# Substitutions in a minibinder against a Sulfitobacter protein

The target is a cytidyltransferase-like domain-containing protein from Sulfitobacter.

Target sequence: MIGHVPCRVVLTYGVFDDIGPQNSARLRHLGHLGRELIVGCATDALCLRSGIHCALPYHQRRAMLERSRFVSRVIAQECWDQLRTDIVNYNVGALALGDVPAFVELQGLGDIVQLLEMPEAAAEFSCAQTRLAS

Starting binder: SRMRRFLRQAIPWLEKWASELIARGNPAAEDILRRLRELEREAERAGDDEEAQERIFERILEALDELEEAAEQQ

Here is the predicted structure of the unmutated complex.
């Protein structure tokens, strides 16, 4: 089952370098899965290390997220290592990850959070991040 | 500039979304599309004028919120 499990806090990460119905649909979907949606917005440094060329600097990408009616809080994603710390610090009950770089260790996460399925619009990291795992 | 490139990409994406809502029978999106087309013309006139770009960016965020609201009513 696969269906929704109500939780207080949902966490997702992303670059959010653009505006469009796919990003809005993703945020709307996630915002309905819990009482709060926290979005970790990739910093410019993380994008650079990941081989992602951002059209907008972090502060503008963050500003777009902060205006979204579906987003309760924006935090900075500076690295993938912060994932488990963010889960603890924000009492995350459910985690929605799109494409995740291969080096990110996901084993055991299902023991501490519910792992949620992402809409298709969450492919931002997959194309660029295969090089980072090397 | 990076903002200029963003505006050239974002505004047409939002216009396409508004058009899709119109095609599905959402009349509120007609006014949104009209405003987006004006913003597109303003963005072309602004070029690399940073103050004008910031004002347009804020109005694009307002249009995005309205599109999200309109889409929920479908």
């Amino acid at each position: 089952m696969i269906g929704h499990v109500p939780c207080r806090v949902v966490l997702t990460y992303g670059v959010f370098d653009d505006i469009g119905p796919q990003n809005s649909a993703r945020l709307r979907h996630l915002g309905h899965l819990g009482r709060e949606l926290i979005v970790g917005c990739a910093t410019d440094a993380l994008c650079l290390r990941s081989g992602i060329h951002c059209a907008l600097p972090y502060h503008q990408r963050r500003a777009m997220l902060e205006r979204s009616r579906f987003v309760s809080r924006v935090i900075a994603q500076e690295c993938w290592d912060q994932l488990r710390t963010d889960i603890v610090n924000y009492n995350v009950g459910a985690l929605a990850l799109g494409d995740v770089p291969a080096f990110v260790e996901l084993q055991g996460l299902g023991d501490i959070v519910q792992l949620l399925e992402m809409p298709e619009a969450a492919a931002e990291f997959s194309c660029a991040q295969t090089r980072l795992a090397s | 500039s990076r903002m200029r490139r963003f505006l050239r990409q974002a505004i047409p994406w939002l216009e396409k979304w508004a058009s899709e809502l119109i095609a599905r029978g959402n009349p509120a999106a007609e006014d949104i599309l009209r405003r987006l087309r004006e913003l597109e013309r303003e963005a072309e006139r602004a070029g690399d004028d940073e103050e004008a770009q910031e004002r347009i960016f804020e109005r694009i965020l307002e249009a995005l919120d309205e599109l999200e609201e309109a889409a929920e009513q479908q």

All structures and outcomes here are computed rather than measured, so every statement about binding is a prediction from a modelled interface.

## Step 1: Phe57→Thr

What does threonine do at position 57, in the binder's third helix? It is predicted to bind worse than the starting design, which remains the reference. Phe57 rests against target Gln60 and Met64, and the variant has no reliable placement. A small polar side chain probably cannot cover the methionine as the ring does.

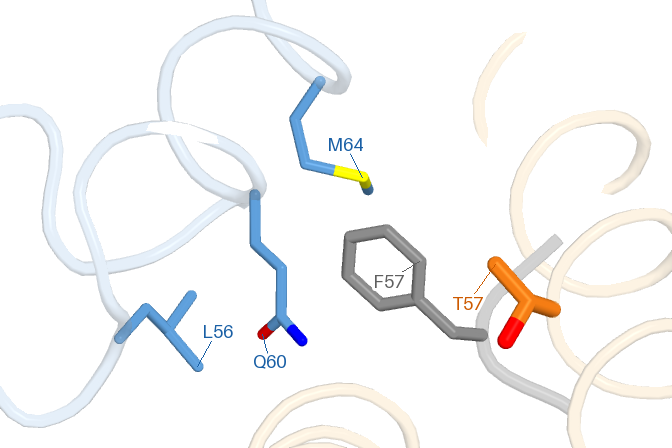
Phe57→Thr, with the old side chain gray, the new one orange, and target Leu56, Gln60 and Met64 blue. In every panel, a dashed line is a polar contact in that particular model; the discussion ignores those that don't recur across predictions.

## Step 2: Glu54→Trp

How does tryptophan fare one turn earlier? The modelled interface deteriorates. Binder Glu54 hydrogen-bonds to target Gln60. The variant's contacts are uncertain, but losing a hydrogen-bond acceptor for a bulky ring may be the cost.

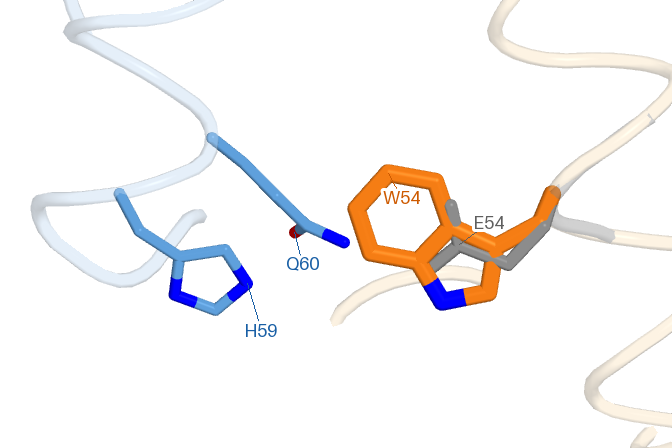
Glu54→Trp, overlaid on the earlier pose, beside target His59 and Gln60.

## Step 3: Arg2→Lys + Leu61→Met

What follows from two conservative substitutions? The result is a poorer predicted binder. In the reference, Arg2 on the first helix touches target Ala55, while Leu61 on the third meets target Met64 and Arg67. The model cannot place the variant with confidence, and neither substitution can be singled out.

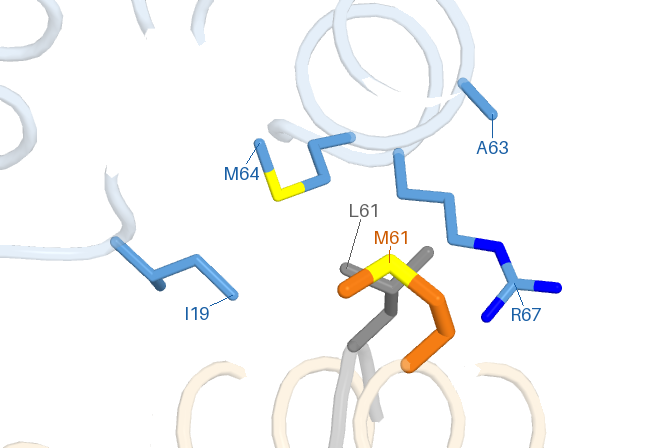
Leu61→Met among target Ile19, Ala63, Met64 and Arg67.

## Step 4: Trp13→Glu + Glu54→Asp + Leu61→Phe + Glu68→Tyr

How do these four act together? They are predicted to destabilize the complex. Besides altering positions 54 and 61, they remove binder Trp13 from target Pro21 and replace binder Glu68, which hydrogen-bonds to target Ser24. Aromatic rings pack well on proline, so losing tryptophan may matter, though no dependable structure shows this.

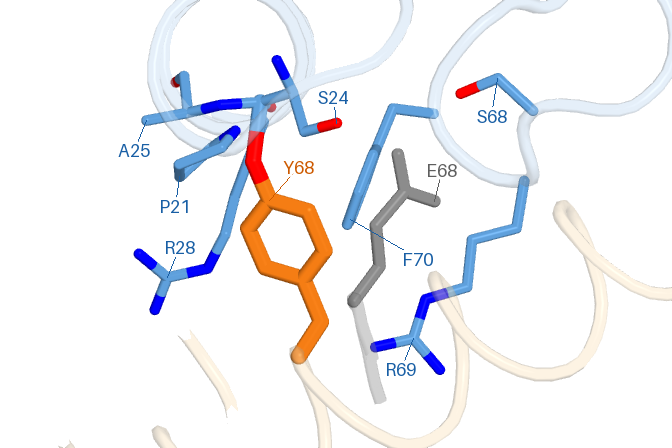
Glu68→Tyr near target Ser24, Arg28, Arg69 and Phe70.

## Step 5: Gln9→Ile

What about isoleucine in the first helix? By the model, this design is less likely to bind. Binder Gln9 has no steady partner on the target and the variant finds no clear binding position, so contacts do not explain the result.

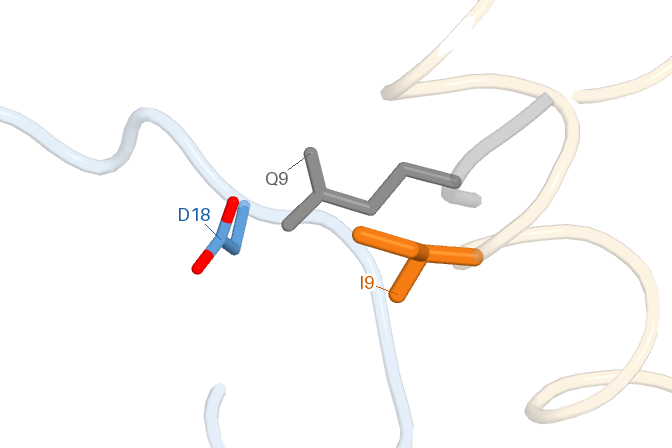
Gln9→Ile beside target Asp18.

## Step 6: Ala10→Pro + Leu14→Met + Leu64→Lys + Glu72→Thr

What happens with two substitutions in each of the first and third helices? The modelled interface deteriorates, leaving the pose uncertain. In the reference, binder Leu14 and Leu64 lie against target Ile19, and binder Glu72 forms a salt bridge with target Arg69. Losing that bridge could hurt, as could a helix-distorting proline, but the effects cannot be separated.

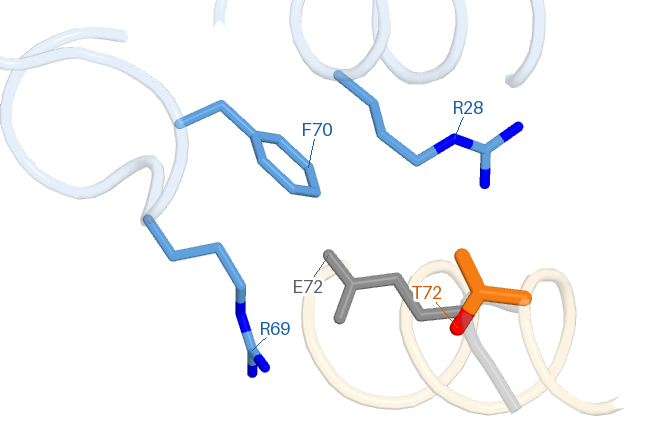
Glu72→Thr with target Arg28, Arg69 and Phe70.

## Step 7: Gln9→His + Trp17→Val + Phe57→Thr + Glu68→Asp

How does a histidine combine with three smaller side chains? The variant is predicted to bind worse and has no trustworthy pose. Valine probably cannot match the reach of binder Trp17 across target Pro21 and Ser24, although Phe57→Thr, unfavorable alone, could account for the decline.

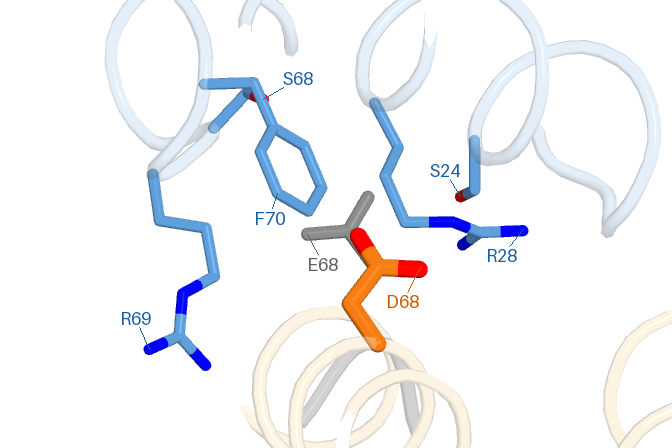
Glu68→Asp, overlaid on the earlier pose, near target Ser24, Ser68 and Phe70.

## Step 8: Leu61→Val

What does a shorter branched side chain do at position 61? Predicted binding is about the same. Valine still touches target Met64 and Arg67, suggesting that leucine's full length is unnecessary. The reference keeps leucine.

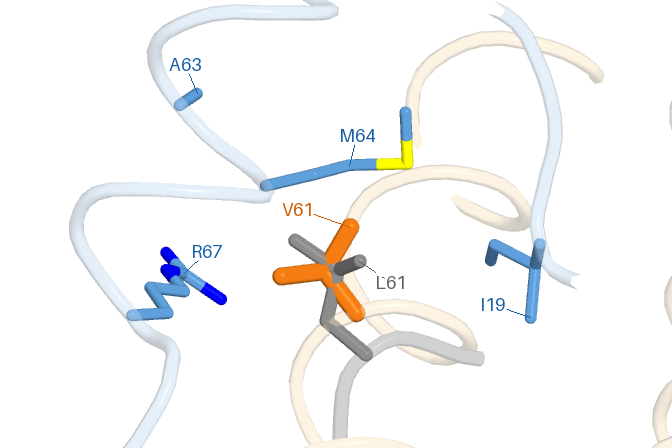
Leu61→Val among target Ile19, Ala63, Met64 and Arg67.

## Step 9: Arg2→Tyr + Ala10→Lys + Leu61→Ala + Glu68→Gln

And alanine there, with three other substitutions? This is a poorer predicted binder. Alanine may be too short to reach target Met64, but the binder's contacts with target Ala55 and Ser24 are also at stake, through positions 2 and 68. Without a reliable pose, the cause stays open.

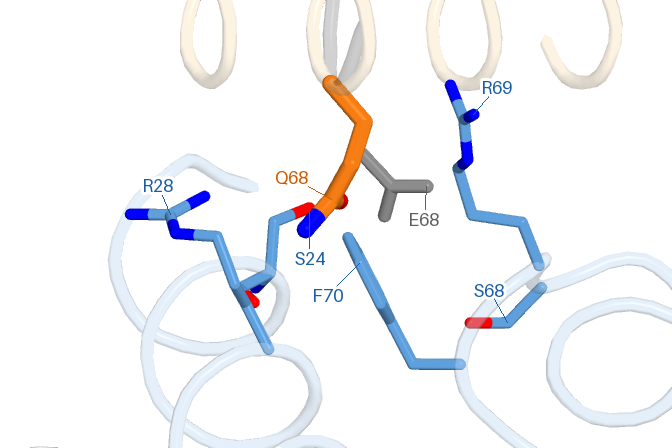
Glu68→Gln, overlaid on the earlier pose, near target Ser24, Arg69 and Phe70.

## Step 10: Met3→Phe + Phe6→Trp

What do larger side chains do early in the first helix? The modelled interface improves, and this design becomes the reference. Binder Phe3 meets target Leu56, whereas methionine met target Gln60. Binder Trp6 keeps the old ring's contacts with target Ile19, Leu56 and Met64, adds Ala55, and hydrogen-bonds to the Asp17 backbone.

Fuller coverage of this nonpolar patch plausibly outweighs the loss of binder Glu68's contact with target Ser24. The credit belongs to the pair.

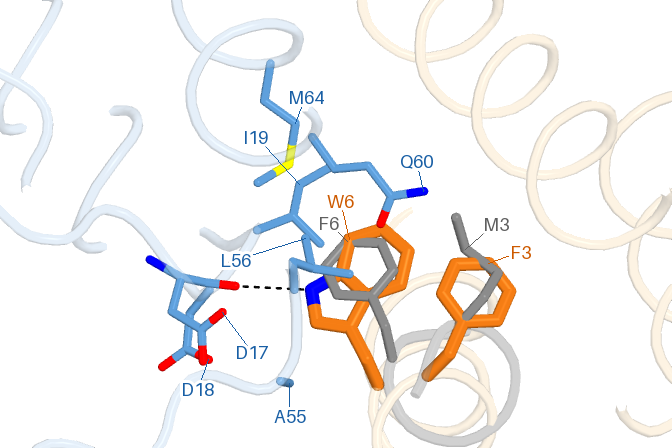
Met3→Phe + Phe6→Trp with target Asp17, Ile19, Ala55, Leu56 and Met64.

## Step 11: Glu54→His + Glu69→Gln

What if the third helix has two fewer acidic residues? The model finds the variant less likely to bind and cannot settle its position. In the current reference, binder Glu54 hydrogen-bonds to target His59 and Gln60, and binder Glu69 pairs with the charge of target Arg69. Disturbing either could be responsible.

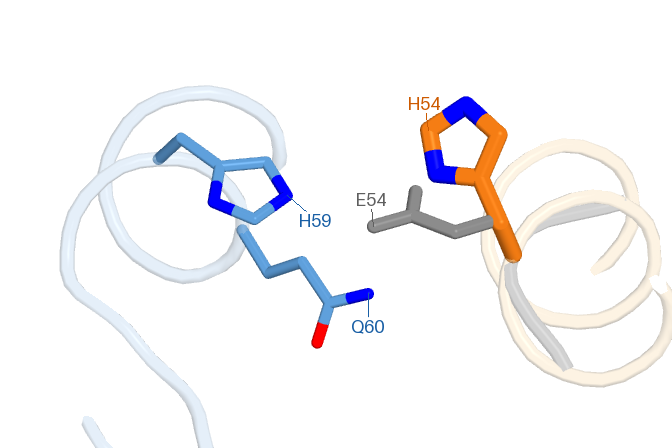
Glu54→His, overlaid on the earlier pose, beside target His59 and Gln60.

## Step 12: Leu64→Asn

How does a polar amide compare with leucine in the third helix? It is predicted to bind far better, giving a new reference. Binder Asn64 stays against target Ile19 and adds a hydrogen bond to the Gly20 backbone, which leucine's side chain cannot make.

Other contacts shift too: binder Trp13 bonds to the target's Ile19 backbone, binder Trp17 replaces it against target Gly20, and binder Phe3 reaches target Gln60. This target loop seems to reward partners for its polar backbone as well as its nonpolar side chain.

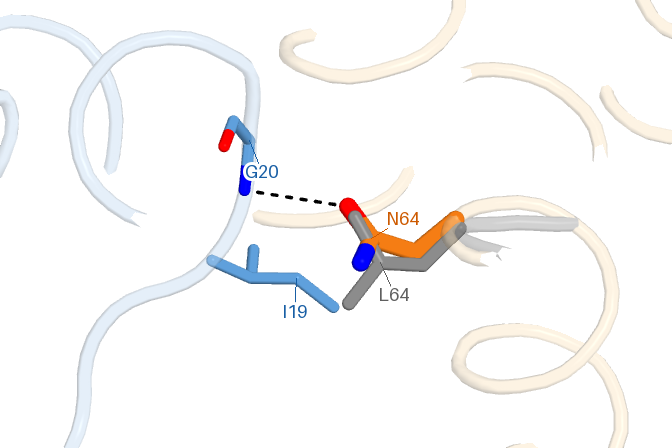
Leu64→Asn, with the old binder overlaid on the new pose, beside target Ile19 and Gly20.

## Step 13: Gln9→Arg

What does arginine do at position 9? Predicted binding is essentially unchanged, and the reference stands. Unlike glutamine, arginine lies against target Phe125 and hydrogen-bonds to its backbone. Binder Arg2 meanwhile loses its bond to the target's Cys54 backbone, perhaps offsetting the gain.

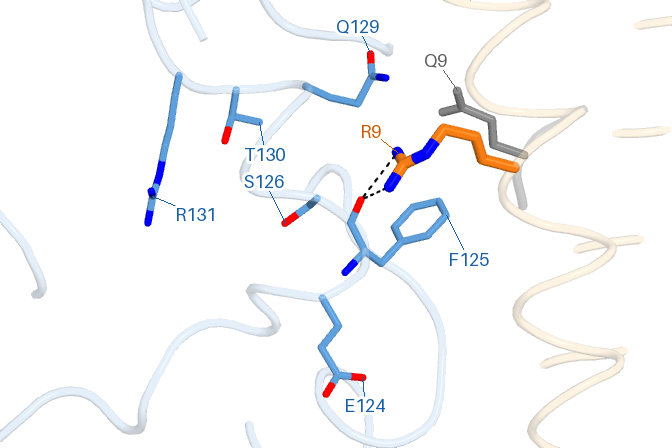
Gln9→Arg near target Glu124, Phe125 and Gln129.

## Step 14: Gln9→Arg + Asp65→Arg

What if a second arginine joins it, in the third helix? By the model, the design is about as likely to bind, so neither is kept. Binder Arg65 trades aspartate's salt bridge with target Arg67 for a bond to that residue's backbone, while binder Glu58 takes up the bridge. Binder Arg9 again touches target Phe125.

Possible counterweights are Arg65's closeness to the like charge of target Arg69, and binder Trp6's lost bond to target Asp17.

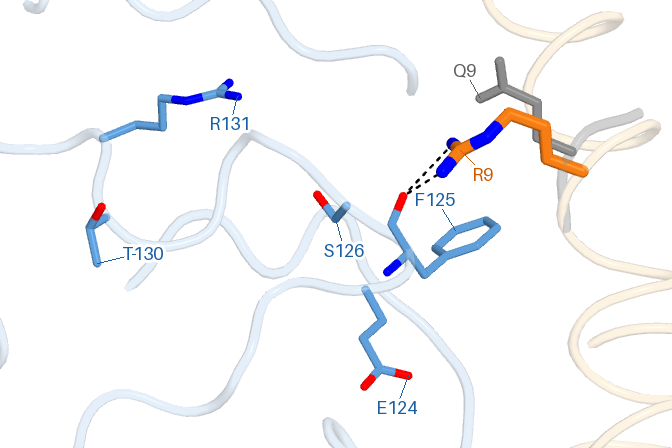
Gln9→Arg near target Glu124, Phe125 and Arg131.

## Step 15: Gln9→Arg + Ala43→Leu + Glu62→Asp + Asp65→Arg

How do those arginines fare with two further substitutions? The set is predicted to stabilize the complex, and all four enter the reference. Binder Asp62 forms a salt bridge with target Arg67, which glutamate only grazed, and binder Glu58 pairs with it too. Binder Arg65 bonds to that arginine's backbone, while binder Arg9 lies against target Phe125 and Gln129.

Acidic partners around target Arg67 offer a plausible explanation. However, Leu43 in the binder's second helix also distinguishes this design from step 14, and could act indirectly despite having no steady target contact.

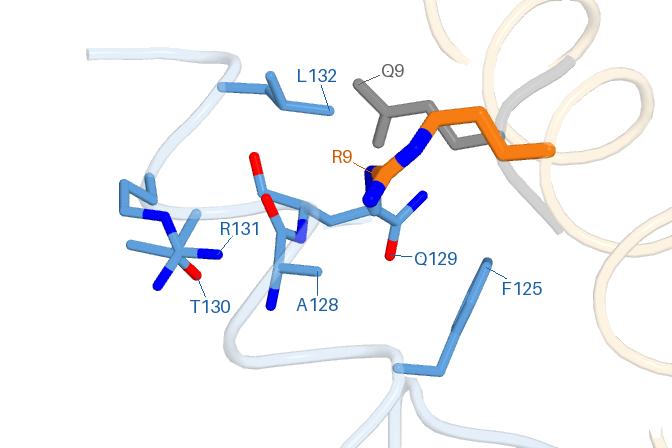
Gln9→Arg near target Phe125, Gln129 and Arg131.

## Step 16: Arg5→Asp + Glu69→Asn

What comes of reversing one charge and removing another? The modelled interface holds level, and the reference is retained. Binder Arg5 only brushes target Ala133, and aspartate has no steady partner. Binder Asn69 maintains contact with target Arg69 and adds a hydrogen bond, suggesting that position 69 needs no charge here.

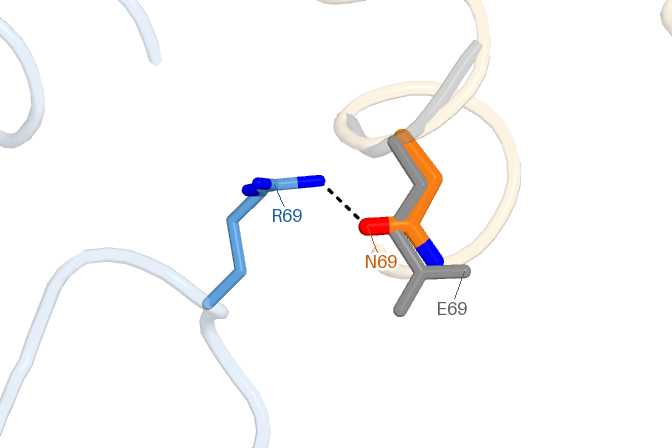
Glu69→Asn beside target Arg69.

## Step 17: Glu58→Asn

How does a neutral amide behave at position 58? Predicted binding stays much the same, and the reference keeps glutamate. Asparagine gives up the salt bridge and hydrogen bond to target Arg67. Binder Asp62 may supply enough negative charge on its own.

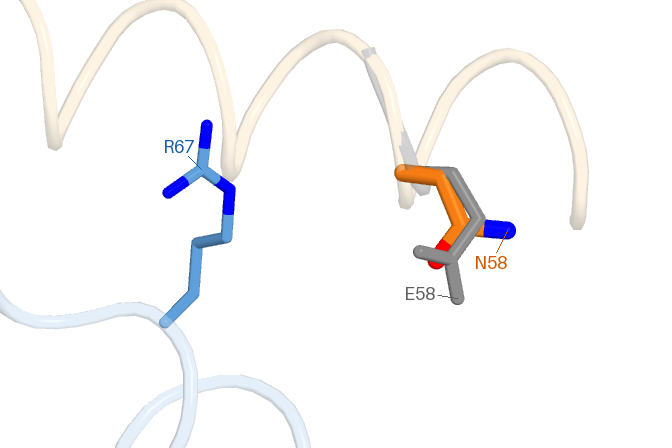
Glu58→Asn beside target Arg67.

## Step 18: Arg2→Gln + Ala10→Glu + Arg65→Tyr + Glu72→Lys

What results from changing charge at four positions? The variant is predicted to bind worse and is set aside. Binder Lys72 puts a positive charge near target Arg69, where glutamate bridged both Arg28 and Arg69. Binder Tyr65 lacks the bond to target Arg67's backbone, and binder positions 6, 9 and 10 lose touch with target Phe125.

These losses apparently outweigh binder Glu10's new salt bridge with target Arg131 and binder Gln2's added bond to the target's Ala55 backbone. No single substitution is isolated.

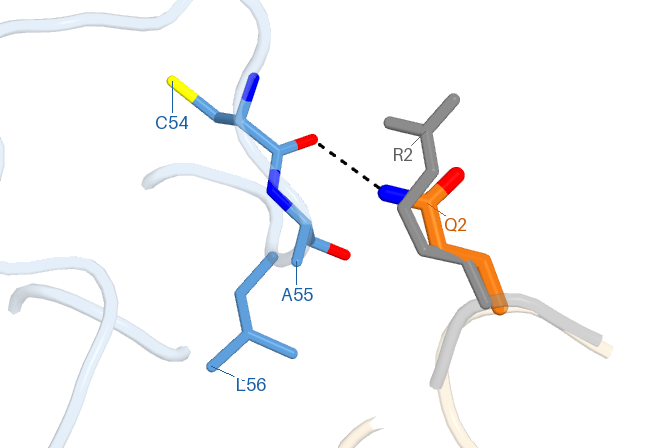
Arg2→Gln, with the old binder overlaid on the new pose, beside target Cys54, Ala55 and Leu56.

## The resulting design

The best design comes from step 15 and is predicted to bind far better than the start. It carries Met3→Phe + Phe6→Trp + Gln9→Arg + Ala43→Leu + Glu62→Asp + Leu64→Asn + Asp65→Arg.

Final binder: SRFRRWLRRAIPWLEKWASELIARGNPAAEDILRRLRELERELERAGDDEEAQERIFERILDANRELEEAAEQQ

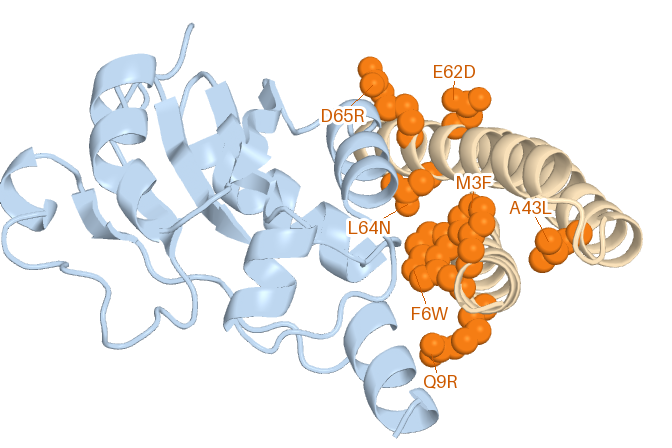
The final complex, with the target pale blue, the binder pale orange, and side chains that differ from the start as orange spheres.

## What this target wants from a binder

The predictions favor aromatic and nonpolar side chains on the binder's first and third helices. Binder Phe3, Trp6 and Phe57 together cover target Ile19, Leu56, Gln60 and Met64, while binder Trp13 and Trp17 meet target Pro21. Binder position 61 accepts leucine or valine.

They also favor well-placed polar groups. The clearest single gain is binder Asn64, which bonds to the target's Gly20 backbone. Binder Glu54 partners target Gln60, and binder Asp62 and Glu72 face target arginines, although support for those two, like that for binder Arg9 and Arg65, comes from combined substitutions. Charge at binder position 58 or 69 appears dispensable.

The predictions argue against threonine at binder position 57, tryptophan at 54 and isoleucine at 9. Less directly, they discourage proline within the first helix and a positive charge at binder position 72.